Substitutions in an antibody Fv against a head decoration protein

The antibody covers a surface made mostly of loops on a head decoration protein from Enterobacterales. This surface presents several alanines and prolines, exposed backbone groups and a histidine, along with a few strand residues.

Target: MSEEVLTYFQPLGDSDPVYTARGAADLSAATPALTPLMLNETGKLVAWDGTKAGTAVGLLALSVADSATQVTYFKSGSWRLEDIQWPHGVSDEHLKRNAFVGTALSVV

Starting Fv: VH: QVQLQESGPGLVKPSQTLSLTCSFSGFSLSTTGIGVGWIRQPSGKGLEWLAHIYSNDNKLYNPSLKSRLTISKDTSKNQVSLKITSVTAADTAVYFCARSGQYSSHLESWGQGTLVTVSS VL: DIQMTQSTSSLSASVGDRVTITCRASQSIKNWLNWYQQKPGKAVKLLIYWASTLQSGVPSRFSGSGSGTDYTLTISSLQQEDFATYFCQQSKDESPTFGQGTKLEIK

Folding the sequences together gives this model.
Amino acid sequence: MSEEVLTYFQPLGDSDPVYTARGAADLSAATPALTPLMLNETGKLVAWDGTKAGTAVGLLALSVADSATQVTYFKSGSWRLEDIQWPHGVSDEHLKRNAFVGTALSVV
Amino acid sequence: QVQLQESGPGLVKPSQTLSLTCSFSGFSLSTTGIGVGWIRQPSGKGLEWLAHIYSNDNKLYNPSLKSRLTISKDTSKNQVSLKITSVTAADTAVYFCARSGQYSSHLESWGQGTLVTVSS
Amino acid sequence: DIQMTQSTSSLSASVGDRVTITCRASQSIKNWLNWYQQKPGKAVKLLIYWASTLQSGVPSRFSGSGSGTDYTLTISSLQQEDFATYFCQQSKDESPTFGQGTKLEIK
Repeated sequence: MSEEVLTYFQPLGDSDPVYTARGAADLSAATPALTPLMLNETGKLVAWDGTKAGTAVGLLALSVADSATQVTYFKSGSWRLEDIQWPHGVSDEHLKRNAFVGTALSVV
Repeated sequence: QVQLQESGPGLVKPSQTLSLTCSFSGFSLSTTGIGVGWIRQPSGKGLEWLAHIYSNDNKLYNPSLKSRLTISKDTSKNQVSLKITSVTAADTAVYFCARSGQYSSHLESWGQGTLVTVSS
Repeated sequence: DIQMTQSTSSLSASVGDRVTITCRASQSIKNWLNWYQQKPGKAVKLLIYWASTLQSGVPSRFSGSGSGTDYTLTISSLQQEDFATYFCQQSKDESPTFGQGTKLEIK
């Protein structure tokens, strides 16, 4: 048996903390909790459109039944791909996994 | 207030292409996270979902019919169109369009439907 | 795909009755279940979504319940205008499917 020289990286620490914030929103349809959010041209939170990686900024914390002009959202944490409510018709996995690149949110 | 209305040919011969238009008001497909779907109902039977199109131009089709379906939108006209190729008598139905969110498939507002009959 | 079954195709009831309509999914749909009302010559109306959330403008006599594979729509005190056909629909996946419908006839 050969001897291996191990160079290791110290394992990641504790799970990411989960923080919330409130923000101005422009939600125009019933929107479930854990929907990815993005900023529109006027700086308000809308449902993420799934067209470009790195453009989601948060996850909706509480379901909205009709519409909302203000919402609570998660701005951090590690979230499983299968638990996030992705927009229908967006199948590209790299868009989803990289939706939050540049934020404190991770898709795992 | 949201309103949708279907229009179609009424009668189509077998093997032809069925073209349907949904005209709507009270919302726009320029609004993020909104879509329009098509549902049909053969006489005395249940509802069958056909297709959806969303504001970001993403499209979903019923897998059993996908090869025959084409959905498209004209955002400036507030219209969504559906084409069904190679129709048969099995395509005779009332056709509905409906508004939905892209994050939930429940159909919030429906048109009244338009009857299409496939007959020789 | 996920099949939705409404085992009762029609039922009769009187004004004031409590009516329950059931819907079964072929697999767990995790409360992604919607209820619709259809009257002849009228647009289909959404009643309940996410299993138990009442759509805006729908009377509070309508309620939804259930989990997993088994769901119910309840009308707590039937009114004359509730004479209609009721459909369930799963929205758990991107290919939604409907139950066959239950026609409610008022005696």

Numbering is sequential along each chain and does not follow an antibody scheme. All structures and binding outcomes described here come from computation, not measurement. The starting Fv is the first lead, and each mutant is built on the current lead and compared with it.

1. Light-chain W50, in CDR-L2, lies against target A30, T31, P32 and S63. What does W50M do? Prediction: a large loss. Methionine keeps only a faint contact with target P32, which suggests that a narrow, flexible side chain cannot cover this patch as the broad indole ring does.

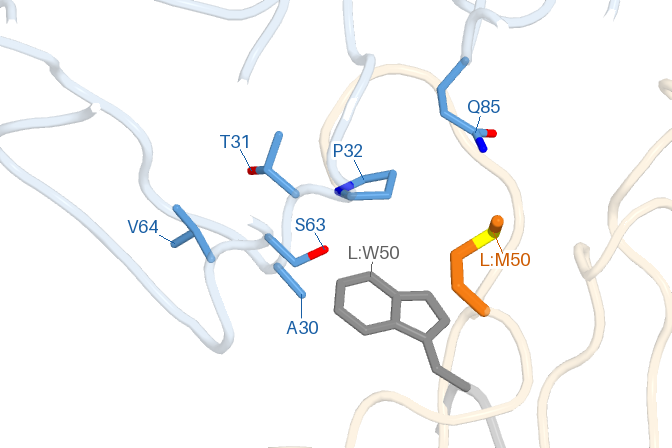
Light-chain W50M near target A30, T31, P32 and S63, with the old side chain gray, the new one orange and target residues blue. Throughout, dashed lines are the polar contacts of just the one model drawn; only those that persist from model to model count as bonds in the text.

2. Heavy-chain N56 (CDR-H2) and R99 (CDR-H3) hydrogen-bond to the target backbone at D49 and S28, respectively, and heavy-chain S105 (CDR-H3) bonds to target H88. How do N56Y, R99M and S105L fare together? Prediction: the modelled interaction gets much weaker. Tyrosine and leucine touch the old partners without hydrogen bonds, methionine finds no lasting partner, and heavy-chain Q102 loses its hold on target H88. The lost polar contacts probably matter, though no single substitution can be blamed.

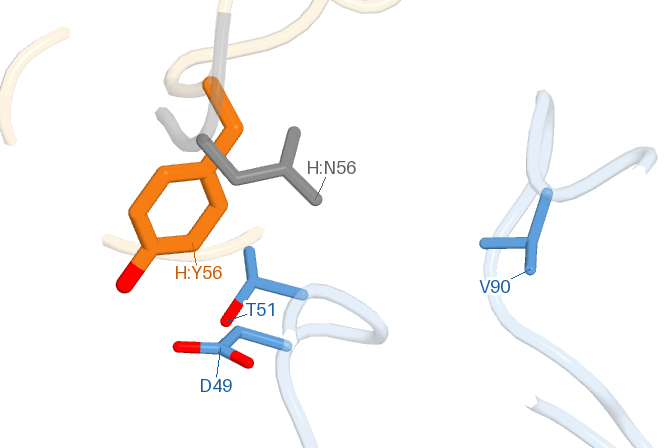
Heavy-chain N56Y beside target D49, T51 and V90.

3. Heavy-chain N58, in CDR-H2, rests against target G89. What follows from N58V? Prediction: a gain, and this mutant becomes the current lead. Valine meets the same glycine, so the contacts alone do not explain the improvement.

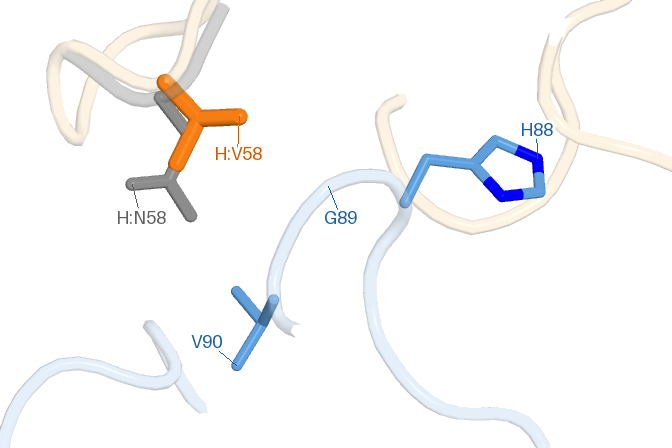
Heavy-chain N58V beside target H88, G89 and V90.

4. Heavy-chain V58 touches target G89, and heavy-chain R99 bonds to the backbone of target S28. Light-chain framework residue Y49 contacts target A30 and A65, hydrogen-bonding to the latter's backbone. What if heavy-chain V58I and R99K join light-chain Y49I? Prediction: the computed effect is strongly negative. Heavy-chain I58 still meets the glycine, but lysine only grazes target S28 and A29, and light-chain I49 hardly reaches target A30. The missing backbone bonds are a plausible cause, despite added contacts elsewhere in CDR-H3.

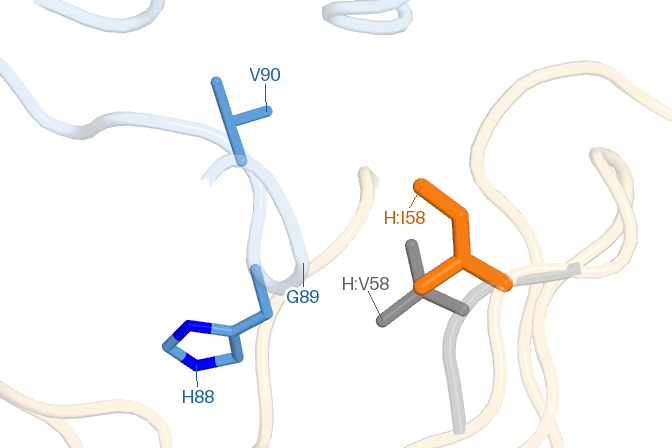
Heavy-chain V58I with target H88, G89 and V90.

5. In CDR-H3, heavy-chain Y103 nestles among target P32, T35, A47 and Q85 to P87 and bonds to the backbone of target W48. Heavy-chain S104 brushes target A30 and H88. What do Y103F and S104G do? Prediction: the pair is computed to be unfavorable. Phenylalanine keeps most ring contacts but loses target Q85 and the hydrogen bond. The missing hydroxyl may be responsible, and glycine may also loosen the loop.

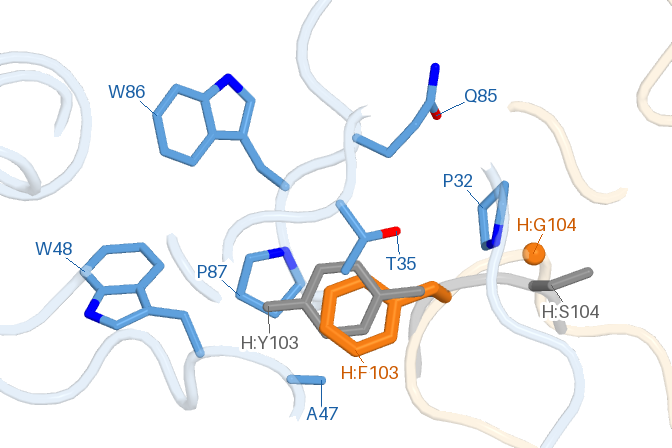
Heavy-chain Y103F and S104G with target P32, T35, A47, W48 and Q85 to P87.

6. Heavy-chain V58 meets target G89, and heavy-chain H106 (CDR-H3) skims target A30. Light-chain E94 (CDR-L3) contacts target H88 and bonds to the backbone of G89. How do heavy-chain V58D and H106Y fare with light-chain E94D? Prediction: a large loss. Light-chain D94 adds a bond to target H88 and the tyrosine reaches target A30, but heavy-chain D58 makes only glancing contacts, and heavy-chain R99 loses its backbone bond. A charge in place of valine may be costly, though its effect is not isolated.

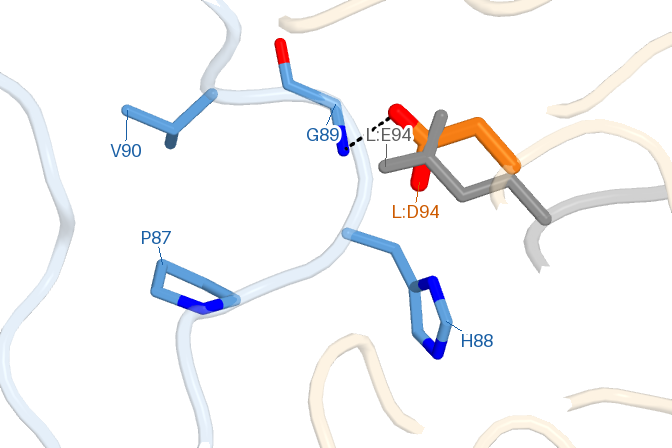
Light-chain E94D beside target P87 to V90.

7. In CDR-H2, heavy-chain Y54 touches target H88, and heavy-chain L60 touches target H88 and G89. What comes of Y54L with L60A? Prediction: the pair is computed to be highly unfavorable. The complex cannot be modelled reliably, so the new contacts are unknown. The smaller side chains may give too little support to the target's histidine loop.

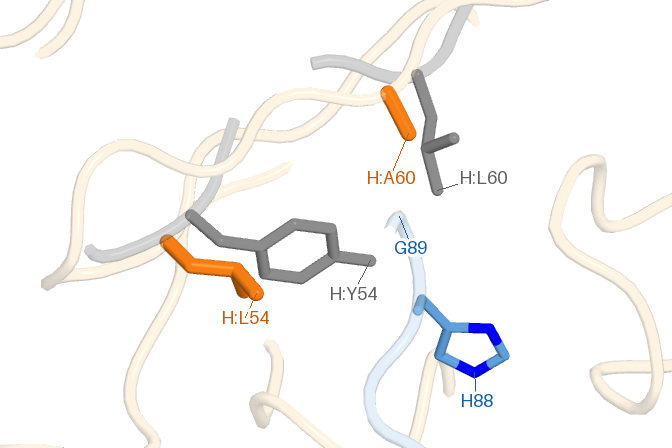
Heavy-chain Y54L and L60A with target H88 and G89.

8. In CDR-H3, heavy-chain G101 has no consistent partner on the target, and heavy-chain S105 now only grazes target H88. What do G101F and S105N bring? Prediction: the modelled interaction gets stronger, and both are carried forward. Phenylalanine spreads over target A29, A30, T31 and A47, while asparagine settles against target H88. The ring plausibly covers nonpolar surface that glycine could not reach, but either substitution may contribute.

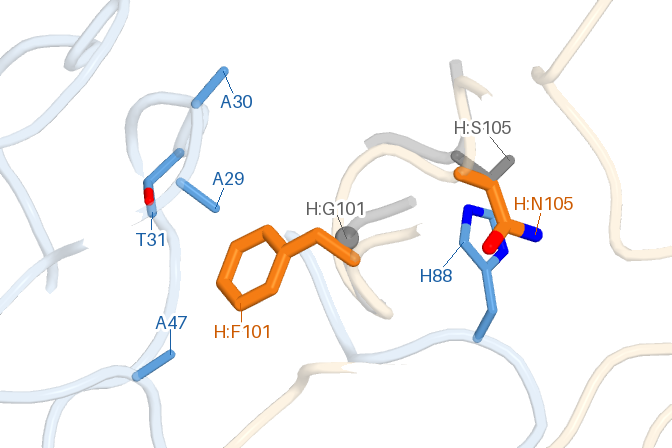
Heavy-chain G101F and S105N with target A29, A30, T31, A47 and H88.

9. Heavy-chain V58 touches target G89, light-chain Y49 holds target A30 and A65, and light-chain W50 covers target A30 to P32 and S63. What about heavy-chain V58T with light-chain Y49L and W50I? Prediction: the computed effect is sharply negative. Threonine keeps the glycine contact, but leucine loses the bond to target A65 and isoleucine makes no lasting contact. As with light-chain W50M, losing aromatic coverage is the likely problem.

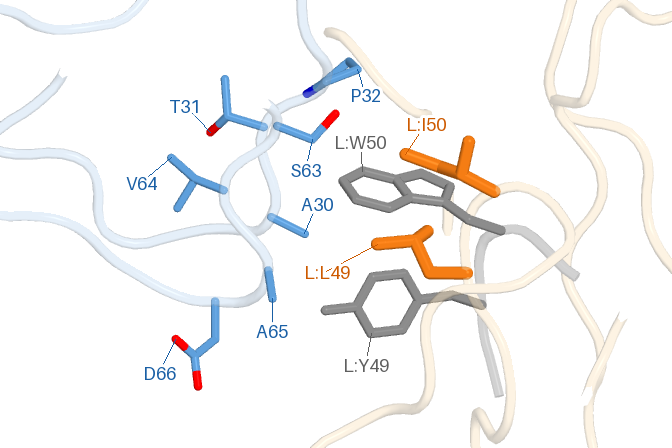
Light-chain Y49L and W50I with target A30 to P32 and S63 to D66.

10. Heavy-chain F101 covers target A29 to T31 and A47, while heavy-chain Y103 sits among target P32, P36, W86 and their neighbors, bonded to the W48 backbone. How do F101N and Y103M fare? Prediction: a loss. Asparagine touches target A29 and bonds to the A30 backbone, but methionine gives up target P36, Q85, W86 and the W48 bond. The new polar contact apparently cannot make up for the rings.

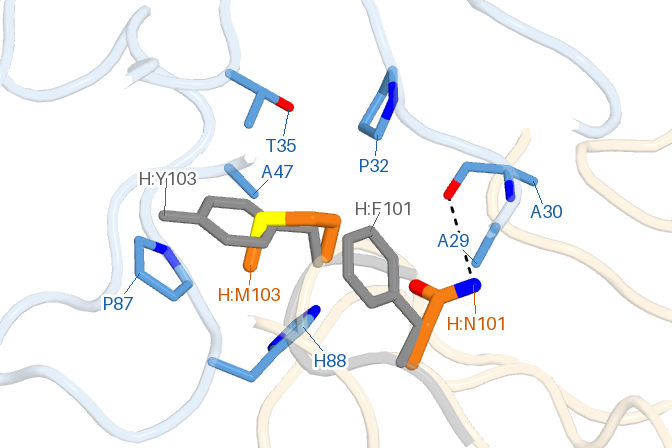
Heavy-chain F101N and Y103M with target A29, A30, P32, T35, A47 and P87.

11. Heavy-chain T32, in CDR-H1, contacts target M38 and D49. What does T32I do? Prediction: essentially no change, so the current lead stays. Isoleucine keeps target D49 but not M38, and heavy-chain F101 slips off target A47. These contacts seem to be modest contributors.

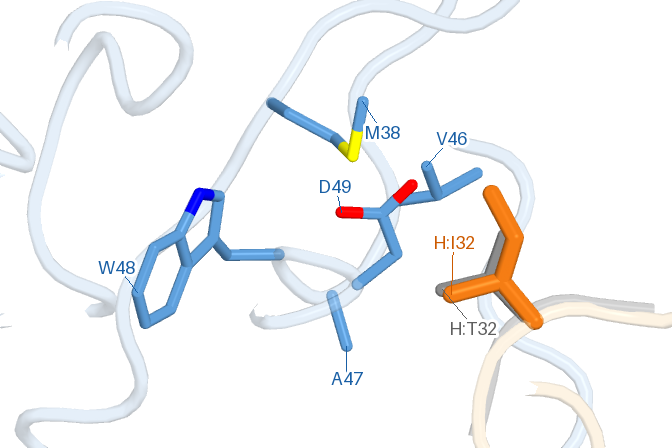
Heavy-chain T32I near target M38 and V46 to D49.

12. Heavy-chain F101 lies over target A29 to T31 and A47, heavy-chain H106 skims target A30, and light-chain E94 bonds to the backbone of target G89. What results from heavy-chain F101D and H106F with light-chain E94D? Prediction: the modelled interaction gets weaker. Heavy-chain F106 meets target A30 and light-chain D94 bonds to target H88, but heavy-chain D101 scarcely reaches target A29 and A30. A short, charged side chain probably suits these alanines poorly.

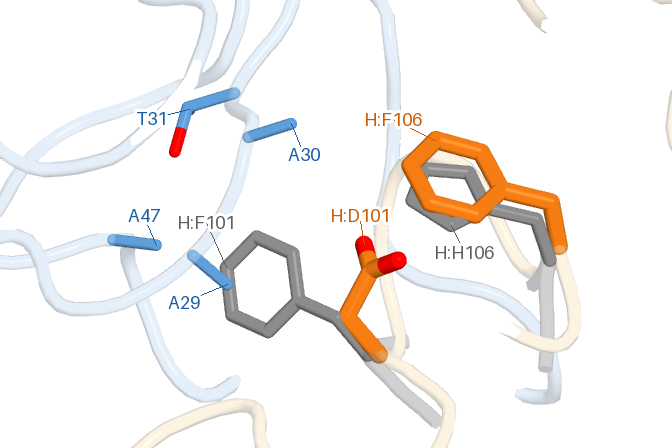
Heavy-chain F101D and H106F with target A29, A30, T31 and A47.

13. Heavy-chain I34 (CDR-H1) brushes target A29, light-chain K92 (CDR-L3) brushes target H88, and light-chain E94 bonds to the backbone of target G89. What happens with heavy-chain I34M plus light-chain K92L and E94D? Prediction: the computed effect is positive, and all three enter the current lead. Methionine reaches target S28, while leucine stays marginal. Aspartate keeps the glycine bond and adds one to target H88, which also bonds to the backbone of light-chain D93. This network may help, but E94D also appears in losing mutants 6 and 12 and cannot take sole credit.

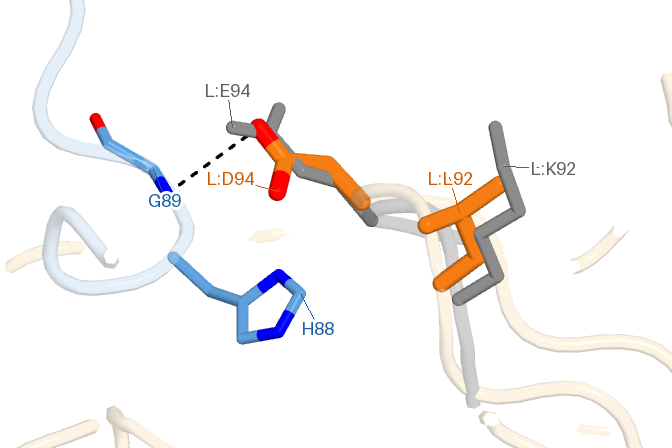
Light-chain K92L and E94D beside target H88 and G89.

14. Light-chain D93, in CDR-L3, bonds through its backbone to target H88. What does the charge reversal D93K do? Prediction: a roughly neutral effect, and the substitution is not kept. Lysine loses the bond and only grazes the histidine, while heavy-chain L60 regains target H88 and G89. These shifts may offset each other.

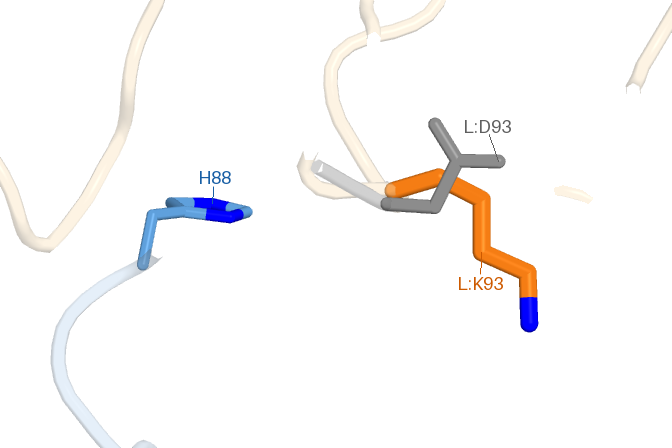
Light-chain D93K beside target H88.

15. Heavy-chain V58 rests on target G89, and light-chain W50 on target A30 to P32 and S63. How does heavy-chain V58E fare with light-chain W50I? Prediction: a large loss. Glutamate touches target G89 and V90, but isoleucine again finds no stable partner. Heavy-chain F101 and Y103 also lose target T31 and P32, respectively, suggesting that the tryptophan helps seat the neighboring rings.

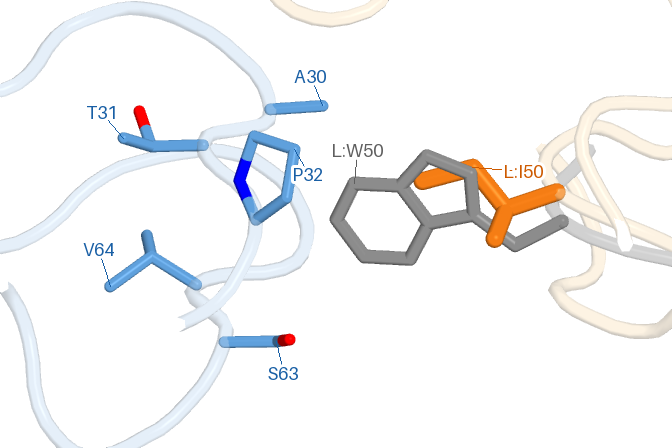
Light-chain W50I with target A30 to P32, S63 and V64.

16. Light-chain Y49 touches target A30 and bonds to the A65 backbone. Light-chain L92 skims target H88, and light-chain D94 bonds to target H88 and G89. What do Y49M, L92I and D94Y do? Prediction: the modelled interaction gets far weaker. Methionine touches both alanines without a hydrogen bond, isoleucine stays marginal, and tyrosine only brushes the histidine loop. The backbone bond from light-chain D93 goes too, so lost hydrogen bonds are the likely cause.

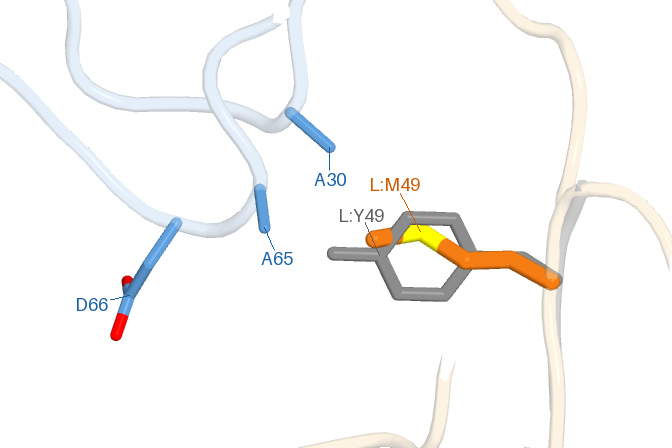
Light-chain Y49M near target A30, A65 and D66.

17. Heavy-chain Y103 occupies its site among target P32, T35, P36, A47 and Q85 to P87, bonded to W48, and light-chain D94 bonds to target H88 and G89. What follows from heavy-chain Y103T with light-chain D94S? Prediction: the pair is computed to be very unfavorable. Threonine trades the ring's contacts for a bond to the backbone of target A30, and serine keeps only the glycine bond. Both side chains appear too small for their sites.

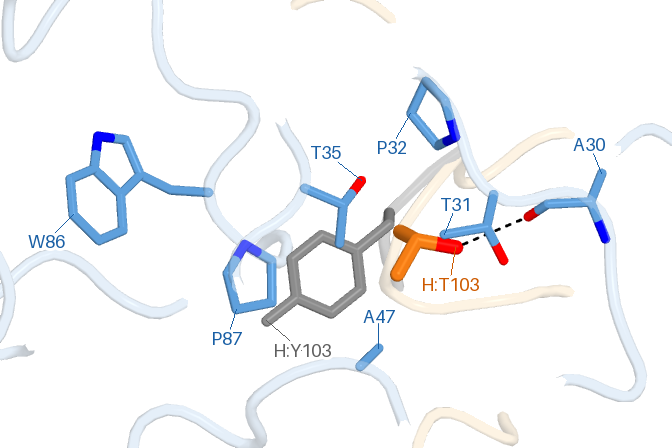
Heavy-chain Y103T with target A30 to P32, T35, A47, W86 and P87.

The best design overall is mutant 13, a large predicted gain over the start. It carries heavy-chain I34M, N58V, G101F and S105N, and light-chain K92L and E94D.

Final Fv: VH: QVQLQESGPGLVKPSQTLSLTCSFSGFSLSTTGMGVGWIRQPSGKGLEWLAHIYSNDVKLYNPSLKSRLTISKDTSKNQVSLKITSVTAADTAVYFCARSFQYSNHLESWGQGTLVTVSS VL: DIQMTQSTSSLSASVGDRVTITCRASQSIKNWLNWYQQKPGKAVKLLIYWASTLQSGVPSRFSGSGSGTDYTLTISSLQQEDFATYFCQQSLDDSPTFGQGTKLEIK

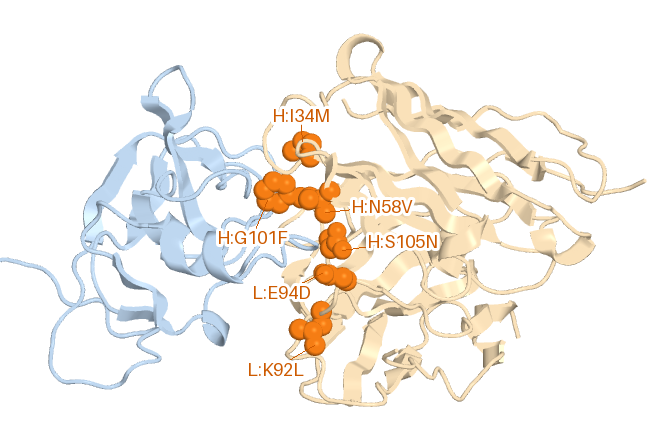
The final complex, with the target pale blue, the binder pale orange and side chains that differ from the start as orange spheres.

The predictions favor aromatic coverage around target A29 to P32. The clearest case is tryptophan at light-chain 50, where a single substitution is enough for a large predicted loss. Combined substitutions also support phenylalanine at heavy-chain 101 and tyrosines at heavy-chain 103 and light-chain 49, which pair ring contacts with hydrogen bonds to the target backbone at W48 and A65, respectively.

Around target H88 and G89, the favored design has polar partners in heavy-chain Q102 and N105 and light-chain D94, with a compact valine at heavy-chain 58. It also keeps heavy-chain N56 bonded to the backbone of target D49. Heavy-chain 32 and light-chain 93 each tolerate the substitution tried. The predictions argue against replacing the interface rings with smaller or aliphatic side chains, shrinking heavy-chain Y54 and L60 together, and trading hydrogen bonds for bulk. Acidic residues at heavy-chain 58 or 101 also look unfavorable, though they are only tried alongside other substitutions.